The starting design was a 93-residue minibinder that sat against its target, antibiotic biosynthesis monooxygenase, mainly through its second helix. Nothing was measured in a laboratory: the structures were predicted, and every effect was judged by a computed score.

Target sequence: MDVVVRTYTGKGSKELFSLLEKHKAEVEKLMRAVKGFESYTLARSSDGEGGLSMTVCHDKAGTEESVKLAREWISKNAAGINVDAPKVSMGSIIIHATK

Starting design: SEEEELFLEYKDLREGDPSSITGRQFRNAGKYAFQEEAREKGADAERTRRFLNSPAAERLLREMFRAFRRGDEGAFRRLLSRLIDEFRRFMRQ

The predicted pose of the binder on its target:
């Protein structure tokens, strides 16, 4: 299993996360359609100035697809906001534990 | 390729109604897509943003919007190639 974390801390990040929250059902549906989708978490940072997403897929091809879909959605839907691109961190999962 | 990935993202933007998007919205969407592609290829994020906000990049983005609005795909592709070439030159400094 593979993970990708997209972290937004720059210009427009607060406004972007308000937009994502407004469209959360659409965003969830988009992510669930990724081949090999396992989980998706979207969270505001504690200071409220931005946030992150964490996407888990069965393989790297899935996490790469999720990045492309997220970029496309934001580019199209957040054009009213001058948004800095996120920091993208990818990895192979060593431990994936849920309750 | 880098150029083709950016062109496809800009082309997707064009398949909406061109008259319904402002120049500012076009530039914001374009800058976001450019930043994501550049970051994926290992470019420094702050330097990429500095380039995109430079007068040279702003002029090219405005010309690209005009080509986008009139449906001139050839001019759009040439302007995108120039923007990428300017970026590469900027990053070598």
């Amino acid at each position: 299993m593979d993970v990708v974390v997209r972290t937004y801390t720059g210009k427009g990040s607060k406004e972007l996360f308000s937009l994502l929250e407004k469209h959360k059902a659409e965003v969830e549906k988009l992510m669930r359609a990724v081949k090999g989708f396992e989980s998706y978490t979207l969270a505001r940072s504690s200071d409220g100035e931005g946030g992150l997403s964490m996407t888990v897929c069965h393989d790297k091809a899935g996490t790469e697809e999720s990045v492309k879909l997220a970029r496309e959605w934001i580019s199209k839907n957040a054009a009213g906001i001058n948004v800095d691109a996120p920091k993208v961190s990818m990895g192979s999962i060593i431990i994936h534990a849920t309750k | 390729s880098e150029e083709e990935e950016l062109f496809l993202e800009y082309k997707d933007l064009r398949e909406g109604d061109p008259s319904s998007i402002t120049g500012r919205q076009f530039r914001n969407a374009g800058k976001y897509a450019f930043q994501e592609e550049a970051r994926e290829k290992g470019a420094d994020a702050e330097r990429t943003r500095r380039f995109l906000n430079s007068p040279a990049a702003e002029r090219l983005l405005r010309e690209m919007f005009r080509a986008f609005r009139r449906g001139d795909e050839g001019a759009f592709r040439r302007l995108l190639s120039r923007l990428i070439d300017e970026f590469r030159r900027f990053m070598r400094q």

On binder helix 2, Y32 lay between a helical stretch of the target (R71, I74, S75) and a loop (V83 to P86), and hydrogen-bonded to target R6. Binder Q25, N28, Q35 and R39 lined the target loop from A79 to P86. Five glutamates from helices 1 and 2 (E5, E9, E36, E37, E40) surrounded target R71, while R49 on helix 3 paired with target D84. Each round modified the parent sequence, the best design up to that point.

## Round 1: L8->R

L8->R was predicted to strengthen binding. The leucine, on helix 1, had made no lasting contact, whereas arginine formed a salt bridge with target E72. This pairing apparently outweighed the like charge of nearby target K68, and the substitution was carried forward.

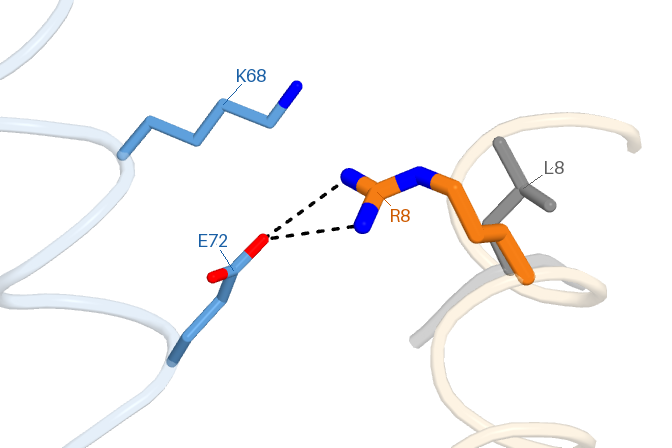
L8->R, with the old side chain in gray, the new one in orange and target K68 and E72 in blue. Each close-up shows one of several predicted models, with close polar atoms joined by dashes; a bond that most other predictions lack is treated as absent in the text.

## Round 2: Y32->E + E40->L

With Y32->E + E40->L, predicted binding was greatly reduced, and the parent sequence stood. The variant could not be placed reliably on the target. It lacked both the tyrosine's broad packing surface and the carboxylate that had paired with target R71, and their effects could not be separated here.

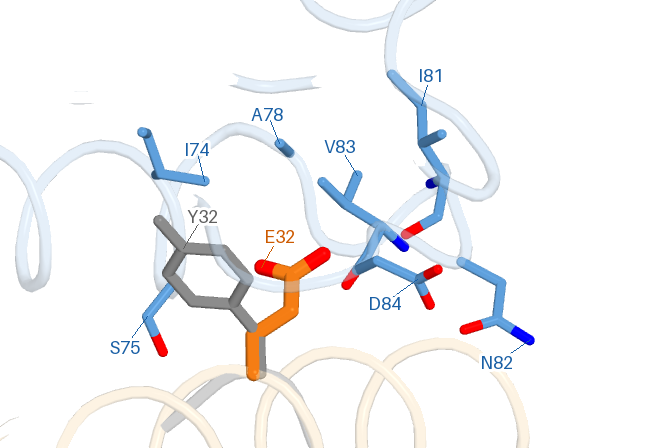
Y32->E overlaid on the parent pose, near target I74, S75, V83 and D84.

## Round 3: E37->S

E37->S was far inferior by the score and was discarded. This helix 2 glutamate had formed a salt bridge with target R71, and the variant gave no dependable model of the complex. Serine was probably too short to offer the arginine a substitute contact.

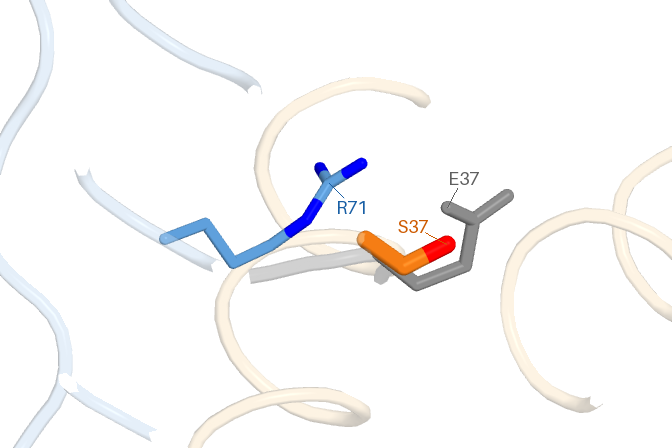
E37->S beside target R71.

## Round 4: Q25->V

Q25->V was predicted to weaken binding sharply and was not kept. Glutamine had rested against target A79; with valine, the binder's placement became uncertain. A short, branched side chain may suit this helical site poorly, although that modest contact hardly explains so large an effect.

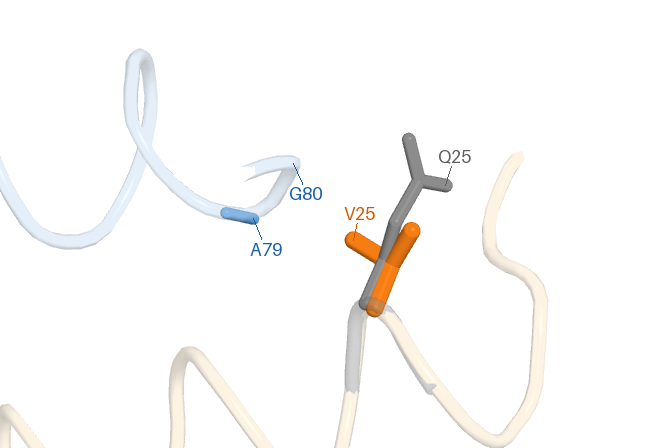
Q25->V superimposed on the parent pose, with target A79 and G80.

## Round 5: E9->A

Predicted binding was much reduced by E9->A, which was rejected. Alanine could not supply the salt bridge from helix 1 to target R71, and no convincing arrangement emerged. In this parent sequence, the interface seemed to need either the charge or the bulk of residue 9.

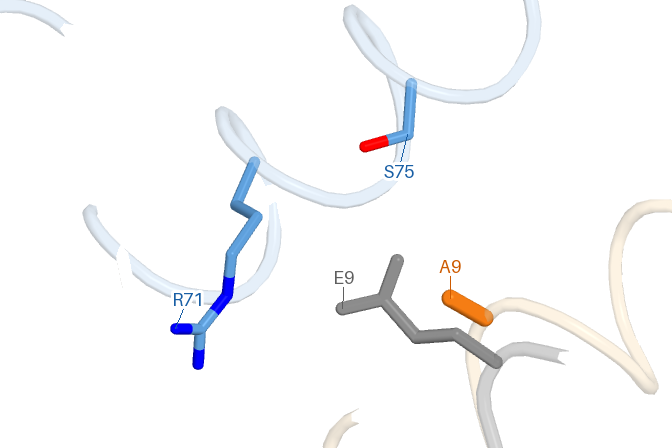
E9->A near target R71 and S75.

## Round 6: Y32->W

Y32->W scored far below the parent sequence and was dropped. The binder's orientation was left unresolved. Although still aromatic, tryptophan lacks the hydroxyl suited to bonding with target R6, and its larger ring may not have fitted between the target's helix and loop.

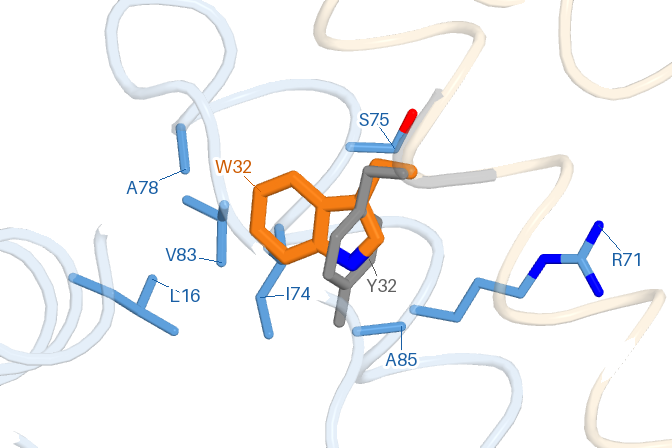
Y32->W laid onto the parent pose, among target R71, I74, S75, V83 and A85.

## Round 7: Q25->M + N28->D

Together, Q25->M + N28->D greatly reduced predicted binding, and neither was retained. Both original residues had touched target A79, with N28 also bonding to its backbone and lying against target I81 and N82. No trustworthy pose resulted. Aspartate's lack of a side-chain hydrogen-bond donor may have mattered, but so may the methionine.

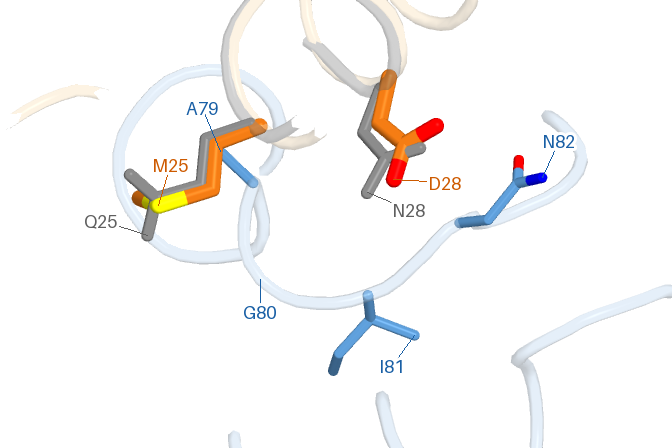
Q25->M + N28->D overlaid on the parent pose, along target A79 to N82.

## Round 8: D12->L + R39->Q

Predicted binding was improved by D12->L + R39->Q, and both entered the parent sequence. On helix 1, leucine packed against target E72, where aspartate had brought a like charge. On helix 2, R39 had by now only grazed target P86 and V88, whereas glutamine hydrogen-bonded to the P86 backbone. Relief of repulsion, the hydrogen bond or both could account for the gain.

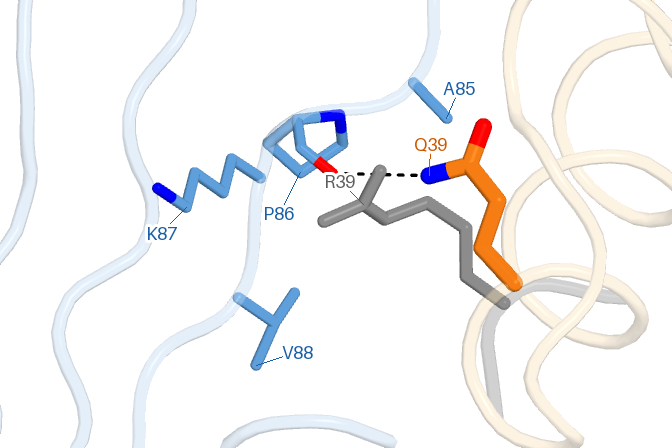
R39->Q alongside target A85 to V88.

## Round 9: E37->V

E37->V was superior by the score and was adopted. A salt bridge with target R71 gave way to packing against the same residue. Given the serine result, this suggested that position 37 needed enough bulk to meet the arginine, whose side chain offers nonpolar surface as well as charge.

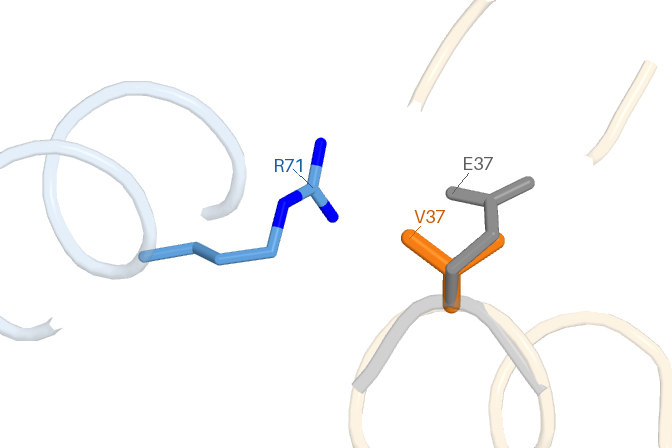
E37->V next to target R71.

## Round 10: Y32->Q

Y32->Q was predicted to weaken binding severely and was set aside. The complex could not be modelled with confidence. Glutamine can form hydrogen bonds, but presumably could not replace the ring that had lain against target I74, V83 and P86.

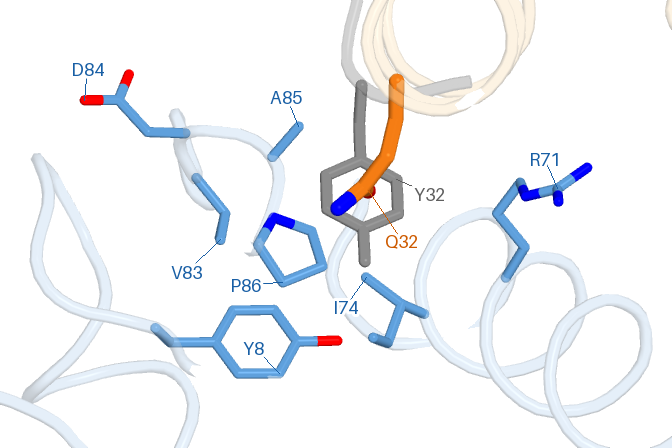
Y32->Q with target Y8, R71, I74 and V83 to P86.

## Round 11: A33->Y

A33->Y improved predicted binding and was carried forward. Alanine had scarcely reached target R71 from helix 2, whereas tyrosine lay against both R71 and E72. Binder E9 lost its contacts with those two target residues, giving up a salt bridge but also a like-charge approach. The ring appeared to take over this patch.

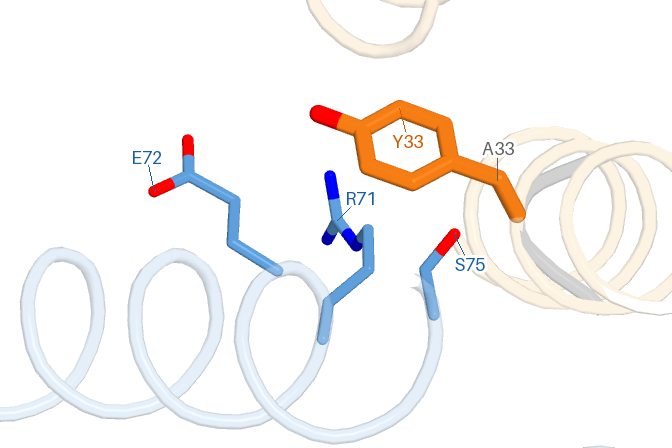
A33->Y near target R71, E72 and S75.

## Round 12: A29->Q

A29->Q was far inferior by the score, so alanine stayed. The backbone of binder A29 had hydrogen-bonded to target S75, implying a close approach of helix 2. Glutamine may have crowded this spot, though no reliable pose was available to show it.

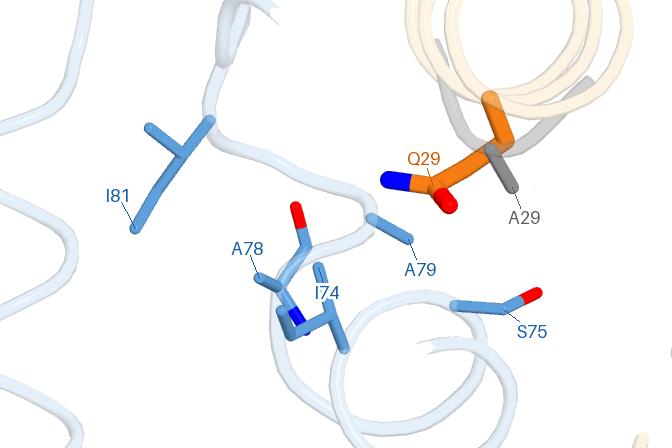
A29->Q among target I74, S75, A78, A79 and I81.

## Round 13: A29->L

With A29->L, predicted binding was reduced, and the parent sequence was retained. Leucine packed against target I74, S75 and A79 in place of the backbone hydrogen bond. New hydrogen bonds appeared elsewhere, but binder L12, N28 and Y32 lost packing against target E72, A79 and R71, respectively. The added bulk seemed to displace neighboring contacts.

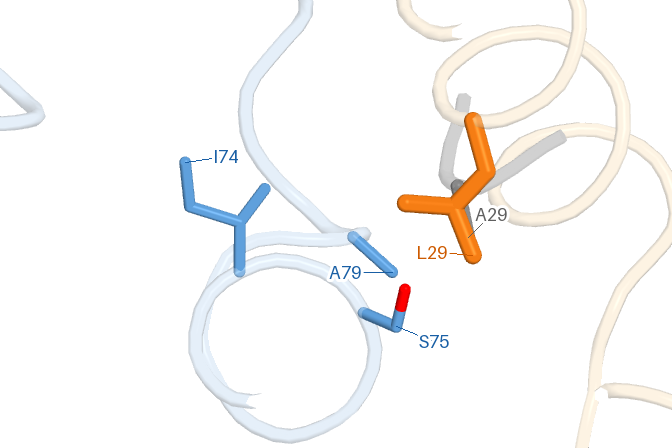
A29->L beside target I74, S75 and A79.

## Round 14: E36->W

E36->W greatly reduced predicted binding and was discarded. This helix 2 glutamate had formed a salt bridge with target R6 while lying against target R71 and P86. The variant had no well-defined placement, plausibly because a large neutral ring suited a site between two arginines poorly.

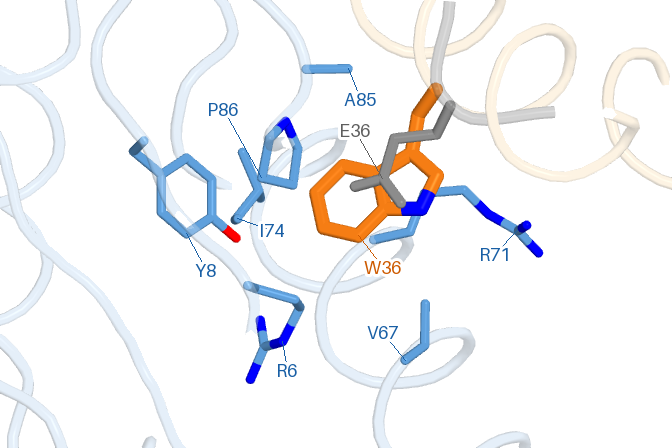
E36->W amid target R6, Y8, R71 and P86.

## Round 15: E9->I

E9->I was predicted to strengthen binding and joined the parent sequence. Both side chains merely brushed target S75, so direct contacts did not explain the gain. Elsewhere, binder A29 gained packing against target S75, and Y32 lost it against target R71. Unlike in round 5, E9 no longer held a salt bridge, which may have made it replaceable.

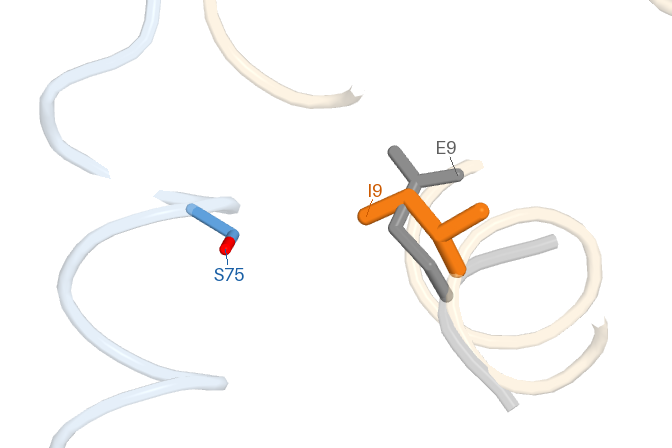
E9->I near target S75.

## Round 16: E40->D

Predicted binding was essentially unchanged by E40->D, and glutamate was kept. The shorter aspartate lost the salt bridge from helix 2 to target R71, while binder R8 gained packing against target E72. That bridge therefore seemed either minor or readily compensated.

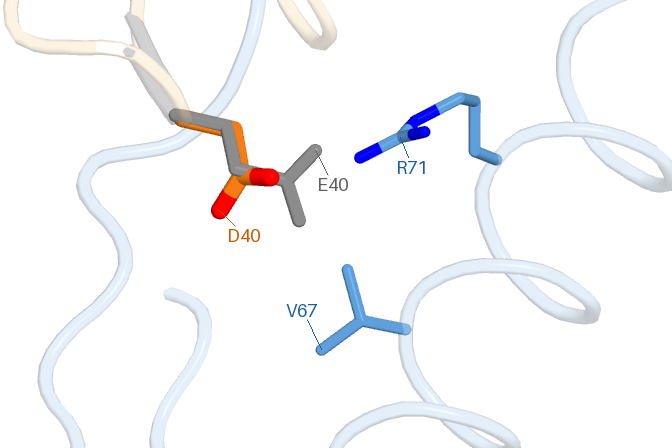
E40->D with target V67 and R71.

## Round 17: Y32->I

Y32->I was predicted to weaken binding greatly and was rejected. Isoleucine touched only target V83, losing the hydrogen bond to target R6 and the packing against I74 and D84 to P86. Binder E36 also lost a salt bridge with target R71. Hydrophobicity alone apparently could not replace tyrosine's shape and hydroxyl.

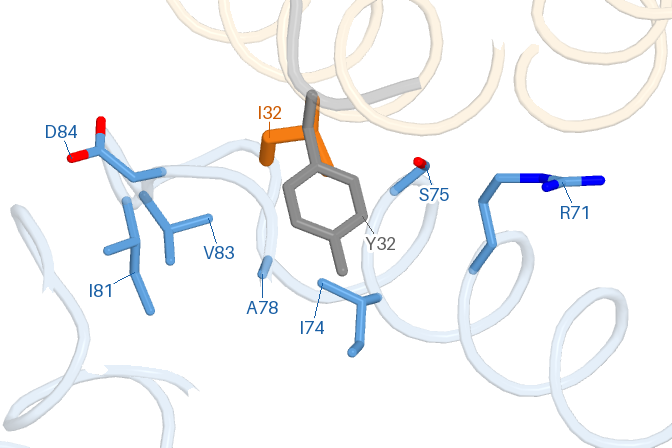
Y32->I among target R71, I74, S75, V83 and D84.

## Round 18: N28->Q

N28->Q was inferior by the score and was not adopted. Glutamine kept contact with target N82 but lost the backbone hydrogen bond to target A79 and the packing against A79 and I81. The extra methylene probably moved the amide out of register with the loop.

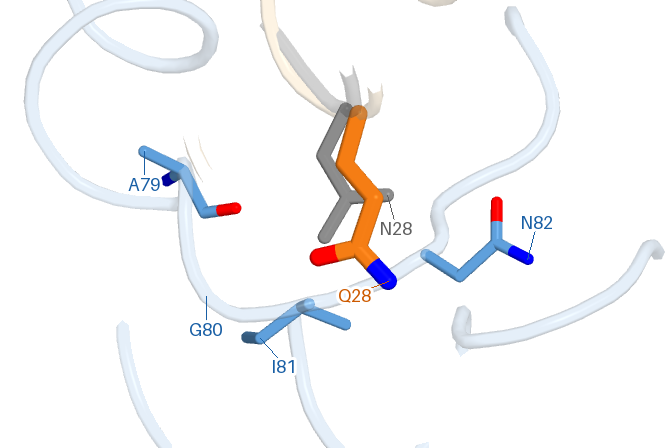
N28->Q along target A79 to N82.

## Round 19: Q39->W

Q39->W reduced predicted binding, leaving the parent sequence in place. Tryptophan gave up the hydrogen bond to the backbone of target P86 and only skimmed target V88, so its ring seemingly found little surface in return.

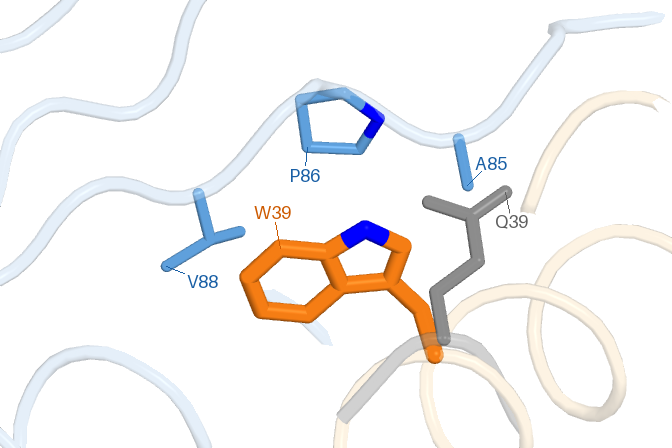
Q39->W near target A85, P86 and V88.

## The resulting design

The best design carried L8->R + E9->I + D12->L + A33->Y + E37->V + R39->Q. It was far superior to the start by the score, and its interface was predicted with confidence.

Final design: SEEEELFRIYKLLREGDPSSITGRQFRNAGKYYFQEVAQEKGADAERTRRFLNSPAAERLLREMFRAFRRGDEGAFRRLLSRLIDEFRRFMRQ

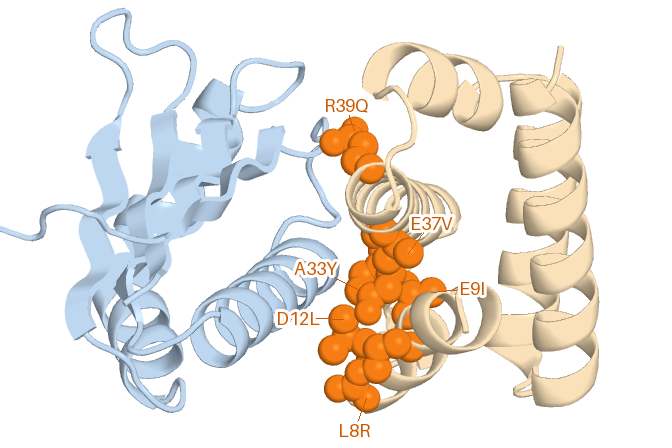
The final complex, with the target in pale blue, the binder in pale orange and the substituted side chains as orange spheres.

Against this target, the predictions favored an interface carried by binder helix 2, with tyrosine at 32 between the target's helix and loop and glutamate at 36 pairing with target R6 and R71. Along the target loop they favored amides: glutamine at 25, asparagine at 28 and glutamine at 39, the last two bonding to its backbone. Around target R71 and E72, they preferred packing from tyrosine at 33 and valine at 37, a positive charge at 8 and, with Y33 present, isoleucine over glutamate at 9. Leucine at 12 was favored too, though tested only alongside Q39, and either acid served at 40.

The predictions argued against replacing binder Y32, enlarging A29, lengthening N28, and placing valine at 25 or tryptophan at 36 or 39. They also disfavored cutting a partner of target R71 down to alanine or serine with nothing to take over its contact.